Interviewer: A proline, its ring locked to its own backbone, lies among acidic residues on a helical face of our target, a Bacillales protein annotated as Bacteriocin-protection, YdeI or OmpD-Associated.

The target sequence is: MKFSRMVKLDDIYIIVGLKQQTVRKKSTASSQRVKDYIDDIPKIEEDLADVPKELAFYQSLTSGYKKDWARYVYSAKQEATREKRRQEMKEILSLGFKTKELYRQGK

The starting binder, a nanobody numbered sequentially along its chain, is: EVQLVESGGGLVQPGGSLRLSCVGSGRTSSILIMGWYRQAPGQEPEFLARITRRGKIAYADSVKGRFTISRDLAKSTVYLQMDYLKPEDTAVYYCNAMLFGSPDEAWGQGTQVTVSS

Backbone model:
Amino acid sequence: MKFSRMVKLDDIYIIVGLKQQTVRKKSTASSQRVKDYIDDIPKIEEDLADVPKELAFYQSLTSGYKKDWARYVYSAKQEATREKRRQEMKEILSLGFKTKELYRQGK
Amino acid sequence: EVQLVESGGGLVQPGGSLRLSCVGSGRTSSILIMGWYRQAPGQEPEFLARITRRGKIAYADSVKGRFTISRDLAKSTVYLQMDYLKPEDTAVYYCNAMLFGSPDEAWGQGTQVTVSS
Repeated sequence: MKFSRMVKLDDIYIIVGLKQQTVRKKSTASSQRVKDYIDDIPKIEEDLADVPKELAFYQSLTSGYKKDWARYVYSAKQEATREKRRQEMKEILSLGFKTKELYRQGK
Repeated sequence: EVQLVESGGGLVQPGGSLRLSCVGSGRTSSILIMGWYRQAPGQEPEFLARITRRGKIAYADSVKGRFTISRDLAKSTVYLQMDYLKPEDTAVYYCNAMLFGSPDEAWGQGTQVTVSS
């Protein structure tokens, strides 16, 4: 043992199970997964096709930062909003910031 | 690795048409964007067109309205239909692929297009 019941380290949501069985208060028969936007990462890379330096920087980011950018752009429902966010992302990446929050802090 | 092979170049009269093909092989599931460039002697390579996996297309202004990019995803093939060809379109035409998750690109060996009377 061993792992105590805390245990499945390859399983990110186990931390939730650690503290509280009540995390699963979601009453649906299966817990709904929070969309992590991993399937939108290739769309971000396509969106950066005209800015190769920024594309390479994006490709160097950790999975978490890649997903955060994908969420920022693709959680928007209107194409006009998505396009505004793409342009903002390109500017921030061109300045070498990994996130919008880091950019705002370093202004 | 991804390999690209262009075909369809040749000699054509001004005003004529050609259709280029580019077939990808190898790890084609890693291809994110396919596109076309050309290079005339003594010049830098010029971007012409690209198509993304989702089907988004971009053209250089110099060829917009005359060149059409298309693809067959099942065959990992991209095409360039070139209409109303002009002598200034004379160049070696290259196929390019950009890969998901990597800054690596694949390039074909090129196909010659010559537009002359």

Designer: All structures and binding effects here are model predictions, not experimental findings.

Interviewer: Does L32->F, in the binder's CDR1, weaken the interaction with the target?

Designer: Yes, it is predicted to weaken it. Neither the starting design nor this mutant has a reliable placement on the target, so contacts cannot explain why the bulkier ring fares worse. Leucine stays.

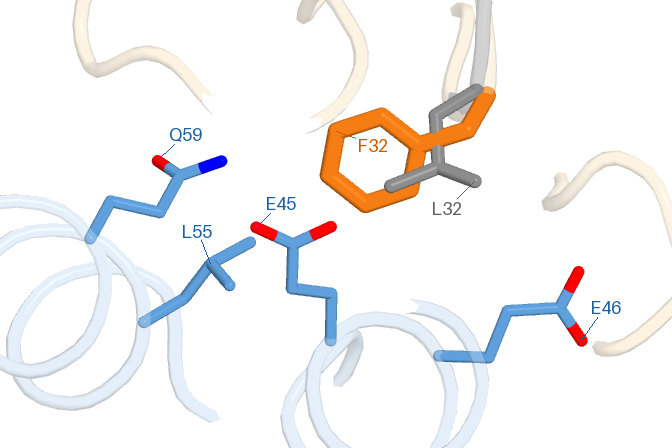
L32->F near target E45, E46, L55 and Q59, with the old side chain gray, the new one orange and target residues blue. These views use one predicted model apiece and draw its polar contacts as dashes; some don't hold up in repeat predictions, and the text doesn't count them.

Interviewer: Does binding survive R50->W, in CDR2, intact?

Designer: No, predicted binding weakens. A flexible positive side chain becomes a rigid aromatic one, but the placement is uncertain with either, leaving the cause open. Arginine stays.

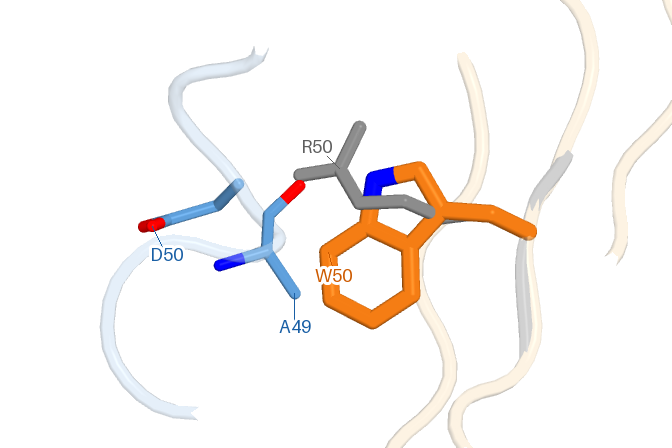
R50->W near target A49 and D50.

Interviewer: Does K56->Q, also in CDR2, improve complementarity at the interface?

Designer: No, modelled binding worsens, so lysine stays. Losing a positive charge could matter against an acidic surface, though there is no dependable pose to confirm that.

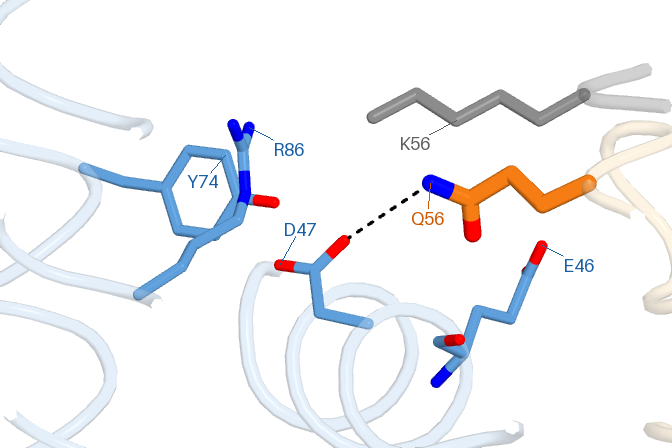
K56->Q with target E46, D47, Y74 and R86.

Interviewer: In your view, does F100->Y, in CDR3, make the binder stick better?

Designer: Yes, it improves predicted binding, and the complex now takes a credible pose. The tyrosine rests against target I41, P42 and E45. Its ring can cover nonpolar atoms while its hydroxyl may suit the polar surroundings. This mutant becomes the best design so far.

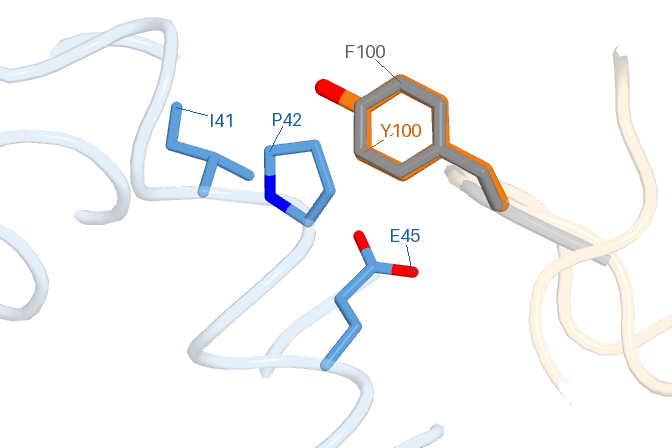
F100->Y with target I41, P42 and E45.

Interviewer: Does the E105->F mutant outperform the best design so far?

Designer: No, it is predicted to underperform. This CDR3 glutamate makes no consistent contact with the target, yet phenylalanine leaves the pose uncertain. The contacts offer no explanation, and glutamate stays.

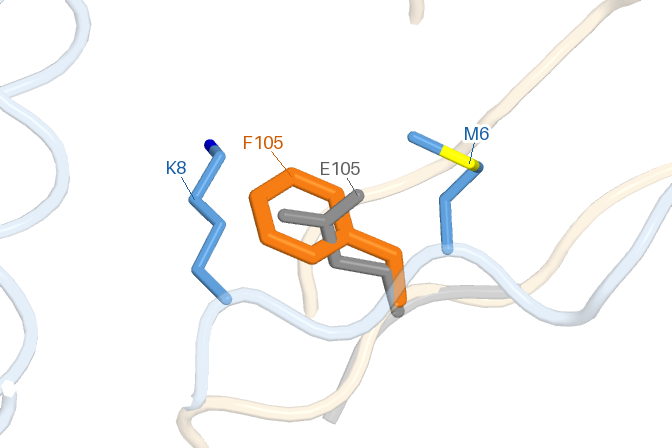
E105->F near target M6 and K8.

Interviewer: Does G101->A, in CDR3, make this a weaker binder?

Designer: No, predicted binding is about the same. Alanine keeps glycine's backbone hydrogen bond to target E45, although the binder shifts. Its L32 gains target L55, its R50 trades A49 for P52 and a hydrogen bond to the D50 backbone, and its T52 loses E46. These changes may cancel out, and glycine stays.

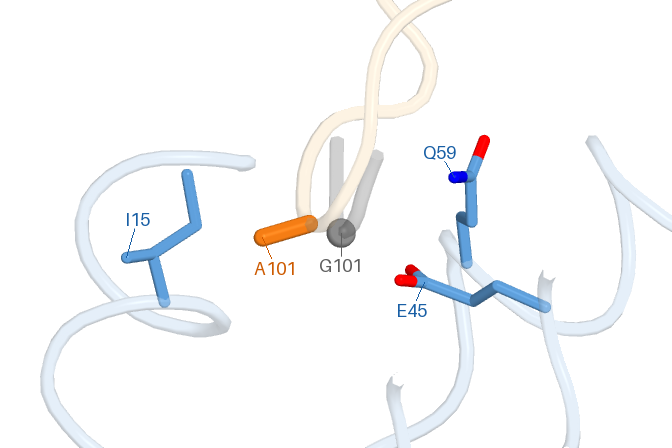
G101->A with target I15, E45 and Q59.

Interviewer: Does G101->K weaken the interaction?

Designer: Yes, the predicted interaction is much weaker, and the substitution is dropped. The pose that held the backbone bond to target E45 becomes unreliable. I infer that there is room for a methyl group here, but not for a long charged chain, even beside a glutamate.

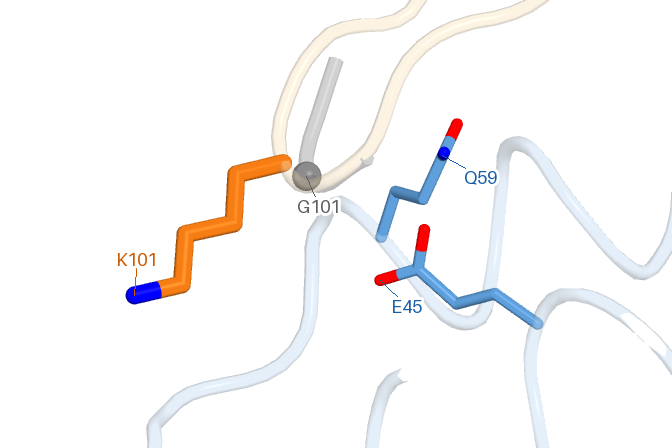
G101->K near target E45 and Q59.

Interviewer: Does binding survive Y100->M intact?

Designer: Yes, it is computed to be essentially intact. The pose moves, and methionine keeps contact with target P42 while giving up I41 and E45. So neither the ring nor the hydroxyl appears essential, perhaps because a flexible chain can adapt to the proline. With no clear gain, tyrosine stays.

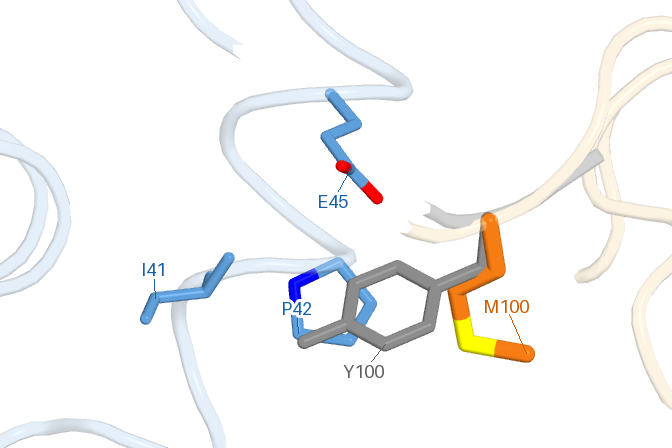
Y100->M with target I41, P42 and E45.

Interviewer: Does P103->Q, in CDR3, improve complementarity?

Designer: No, predicted binding worsens sharply, so proline stays. It only grazes target A56 and Q59, yet glutamine leaves no trustworthy pose. Proline restricts the backbone, so its main job may be to hold the loop's shape.

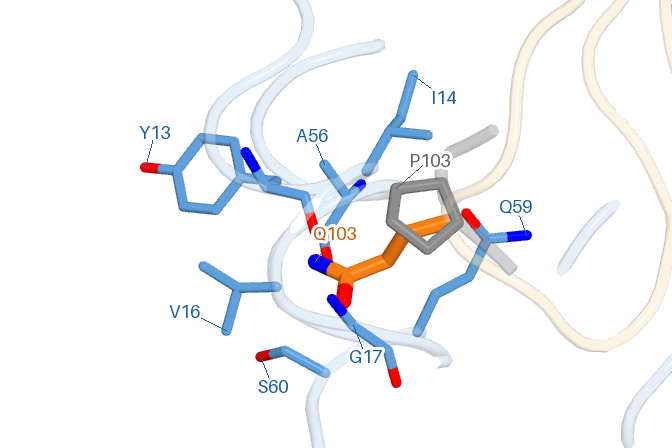
P103->Q with nearby target residues, including A56, Q59 and S60.

Interviewer: Would you expect R53->Y, in CDR2, to make the binder stick better?

Designer: No, it makes predicted binding worse and the placement doubtful. Arginine just brushes target E46, but charges attract without close packing, and tyrosine may forfeit that attraction. Arginine stays.

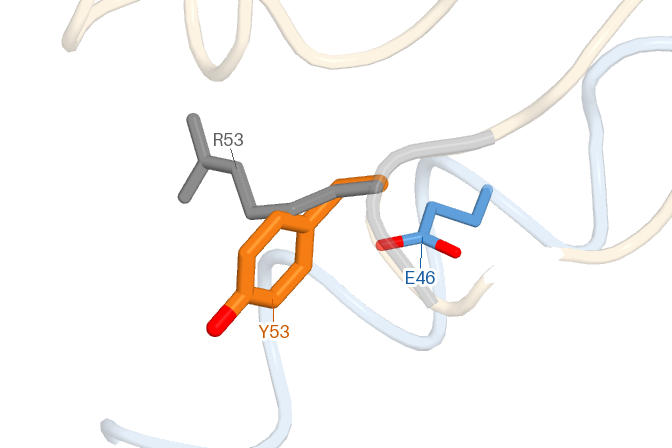
R53->Y near target E46.

Interviewer: Does the S102->T mutant, changed in CDR3, outperform the best design so far?

Designer: Yes, it is predicted to outperform it. Both residues hydrogen-bond through their backbone to target Q59, so the contacts do not explain the gain. Threonine's branched side chain might steady the loop. The best design so far now carries F100->Y/S102->T.

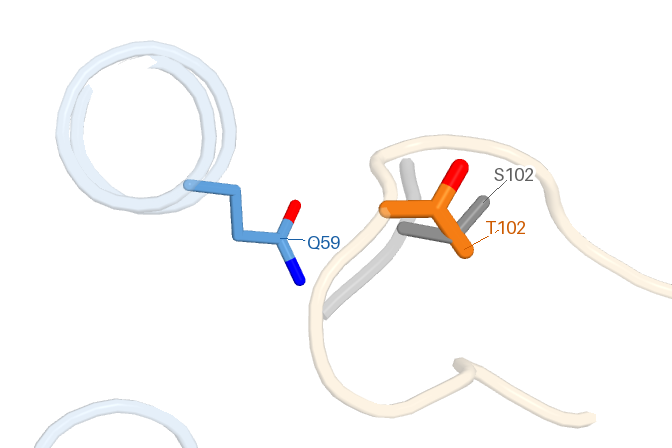
S102->T with target Q59.

Interviewer: Does I33->E, in CDR1, make this a weaker binder?

Designer: Yes, far weaker in the prediction, with no dependable pose. Isoleucine lies against target A49, a small nonpolar spot among acidic residues. Glutamate probably spoils that greasy contact and brings like charges together. Isoleucine stays.

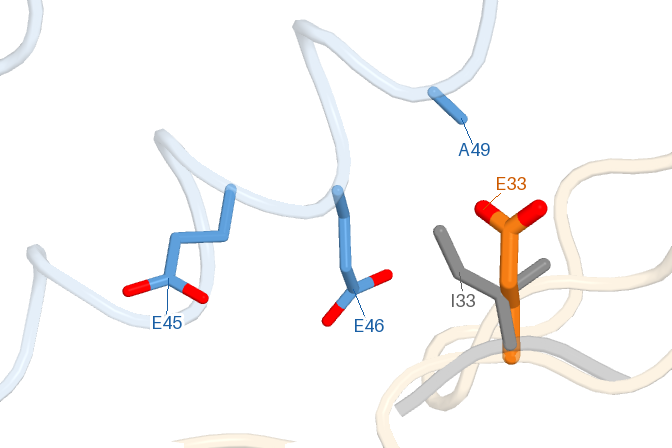
I33->E near target E45, E46 and A49.

Interviewer: Does R53->K weaken the interaction?

Designer: Yes, the modelled interaction weakens, although lysine keeps the charge and the light touch on target E46. The pose shifts: binder Y94 and W107 meet target M1 and F3, respectively, while binder R54 loses its hydrogen bond to target Y74. Since tyrosine and lysine both fall short, arginine's reach or flat charged tip may matter beyond charge alone. It stays.

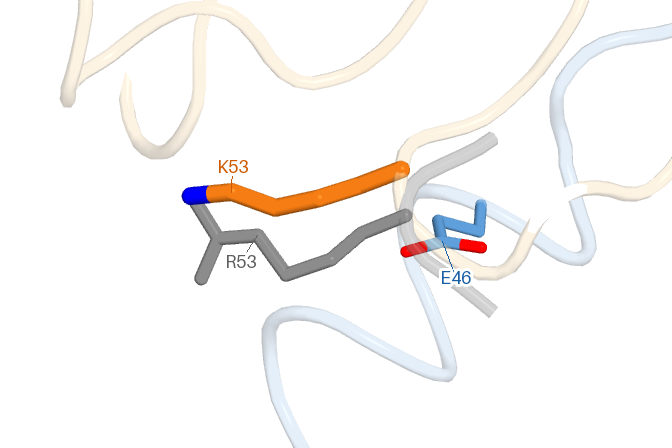
R53->K with target E46.

Interviewer: Does binding survive Y100->W intact?

Designer: No, predicted binding weakens, so tyrosine stays. Tryptophan retains target P42 and E45 but loses I41, and the binder moves. Its R50 and M98 reach target P52, with R50 leaving A49. Its T52 slides from E46 to A49, and its R54 loses a hydrogen bond to the K43 backbone. The double ring may be too bulky where tyrosine and methionine fit.

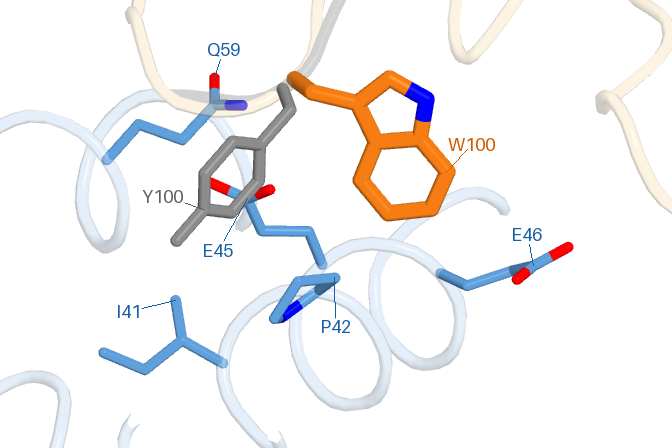
Y100->W with target I41, P42, E45, E46 and Q59.

Interviewer: Does R50->D improve complementarity?

Designer: No, computed binding is far worse, and the pose becomes uncertain. The binder's arginine lies against target A49 and D50, so aspartate would bring a negative charge toward another. Together with the earlier tryptophan result, this suggests a preference for a long positive side chain. Arginine stays.

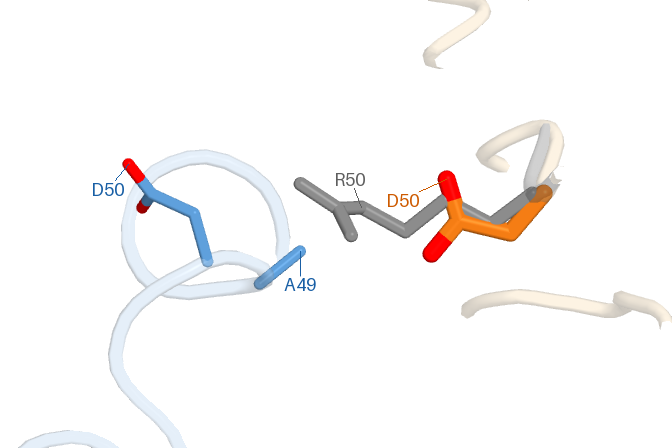
Binder R50->D near target A49 and D50.

Interviewer: Do you think P103->Y makes the binder stick better?

Designer: No, it makes predicted binding much worse. Proline now sits against target A56, and with tyrosine the binder has no convincing placement. Glutamine and tyrosine are both larger and both free the backbone, so crowding or a looser loop could explain either loss. Proline stays.

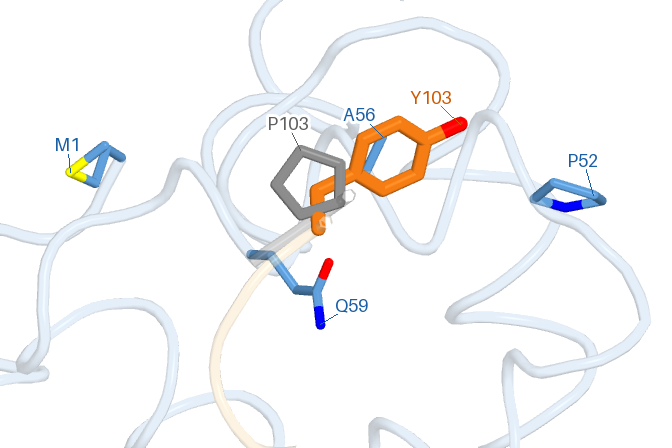
P103->Y with target M1, P52, A56 and Q59.

Interviewer: Does the M98->R mutant, changed in CDR3, outperform the best design so far?

Designer: Yes, by a large predicted margin, and it is kept. Methionine only skims target A49 and L55, whereas arginine presses against P52. As the pose shifts, binder L32 gains target A49 and L55. Binder R50 exchanges its packing on A49 and D50 for a hydrogen bond to the D50 backbone, and binder T52 loses its hydrogen bond to E46. The new arginine forms no salt bridge, so the gain may come from better seating and general attraction to the acidic face.

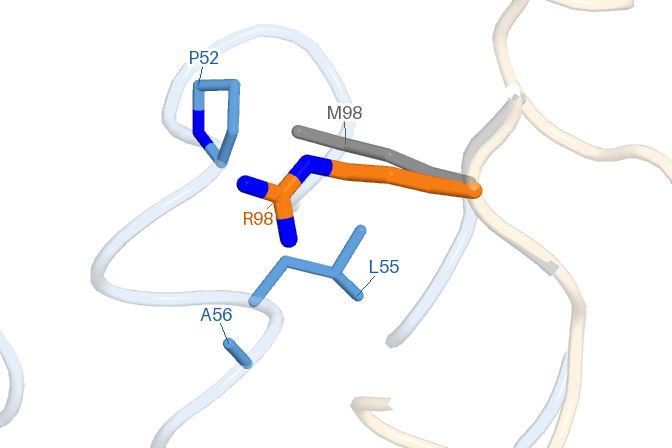
M98->R with target P52, L55 and A56.

Interviewer: Which design comes out best overall?

Designer: The one carrying M98->R/F100->Y/S102->T, all in CDR3. It has a confidently modelled interface and is predicted to bind far better than the starting design.

Its sequence is: EVQLVESGGGLVQPGGSLRLSCVGSGRTSSILIMGWYRQAPGQEPEFLARITRRGKIAYADSVKGRFTISRDLAKSTVYLQMDYLKPEDTAVYYCNARLYGTPDEAWGQGTQVTVSS

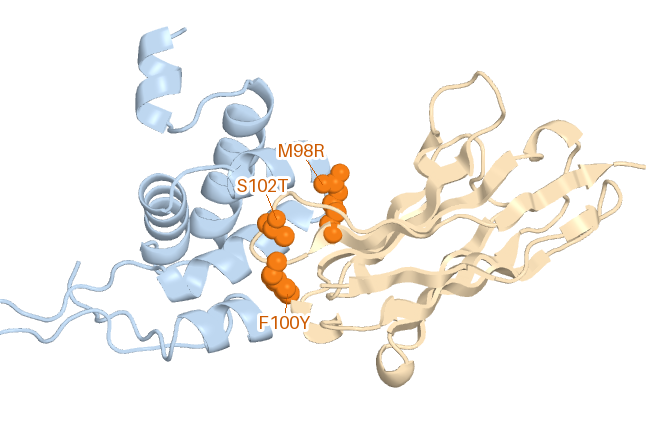
The whole final complex, with the target pale blue, the binder pale orange and the side chains of M98->R/F100->Y/S102->T as orange spheres.

Interviewer: What does this target want from a binder?

Designer: The predictions favor positive side chains around its acidic residues and close packing on the nonpolar spots between them. In the final model, binder R54 forms salt bridges with target E46 and D47, and binder K56 forms one with D50. Binder R50 hydrogen-bonds to the target's D50 backbone and joins R98 against P52. Arginine is also preferred at binder position 53, despite its slight contact.

Target A49 is covered by binder L32, I33 and T52, with L32 also reaching E45, E46 and L55, so aliphatic side chains appear to suit binder positions 32 and 33. Binder Y100 lies across target P42, E45 and E46 and hydrogen-bonds to E46, although methionine did about as well in an earlier design.

Much of CDR3 grips through its backbone, with G101 bonding to target E45, and L99 and T102 to Q59. The predictions favor a tiny residue at binder position 101, threonine over serine at 102, and proline at 103, against target A56 and Q59.

They argue most strongly against acids at binder positions 33 and 50, lysine at 101, and replacing P103. Extra aromatic bulk is no shortcut either: phenylalanine at 32 or 105, tryptophan at 50 or 100, and tyrosine at 53 or 103 all lower predicted binding.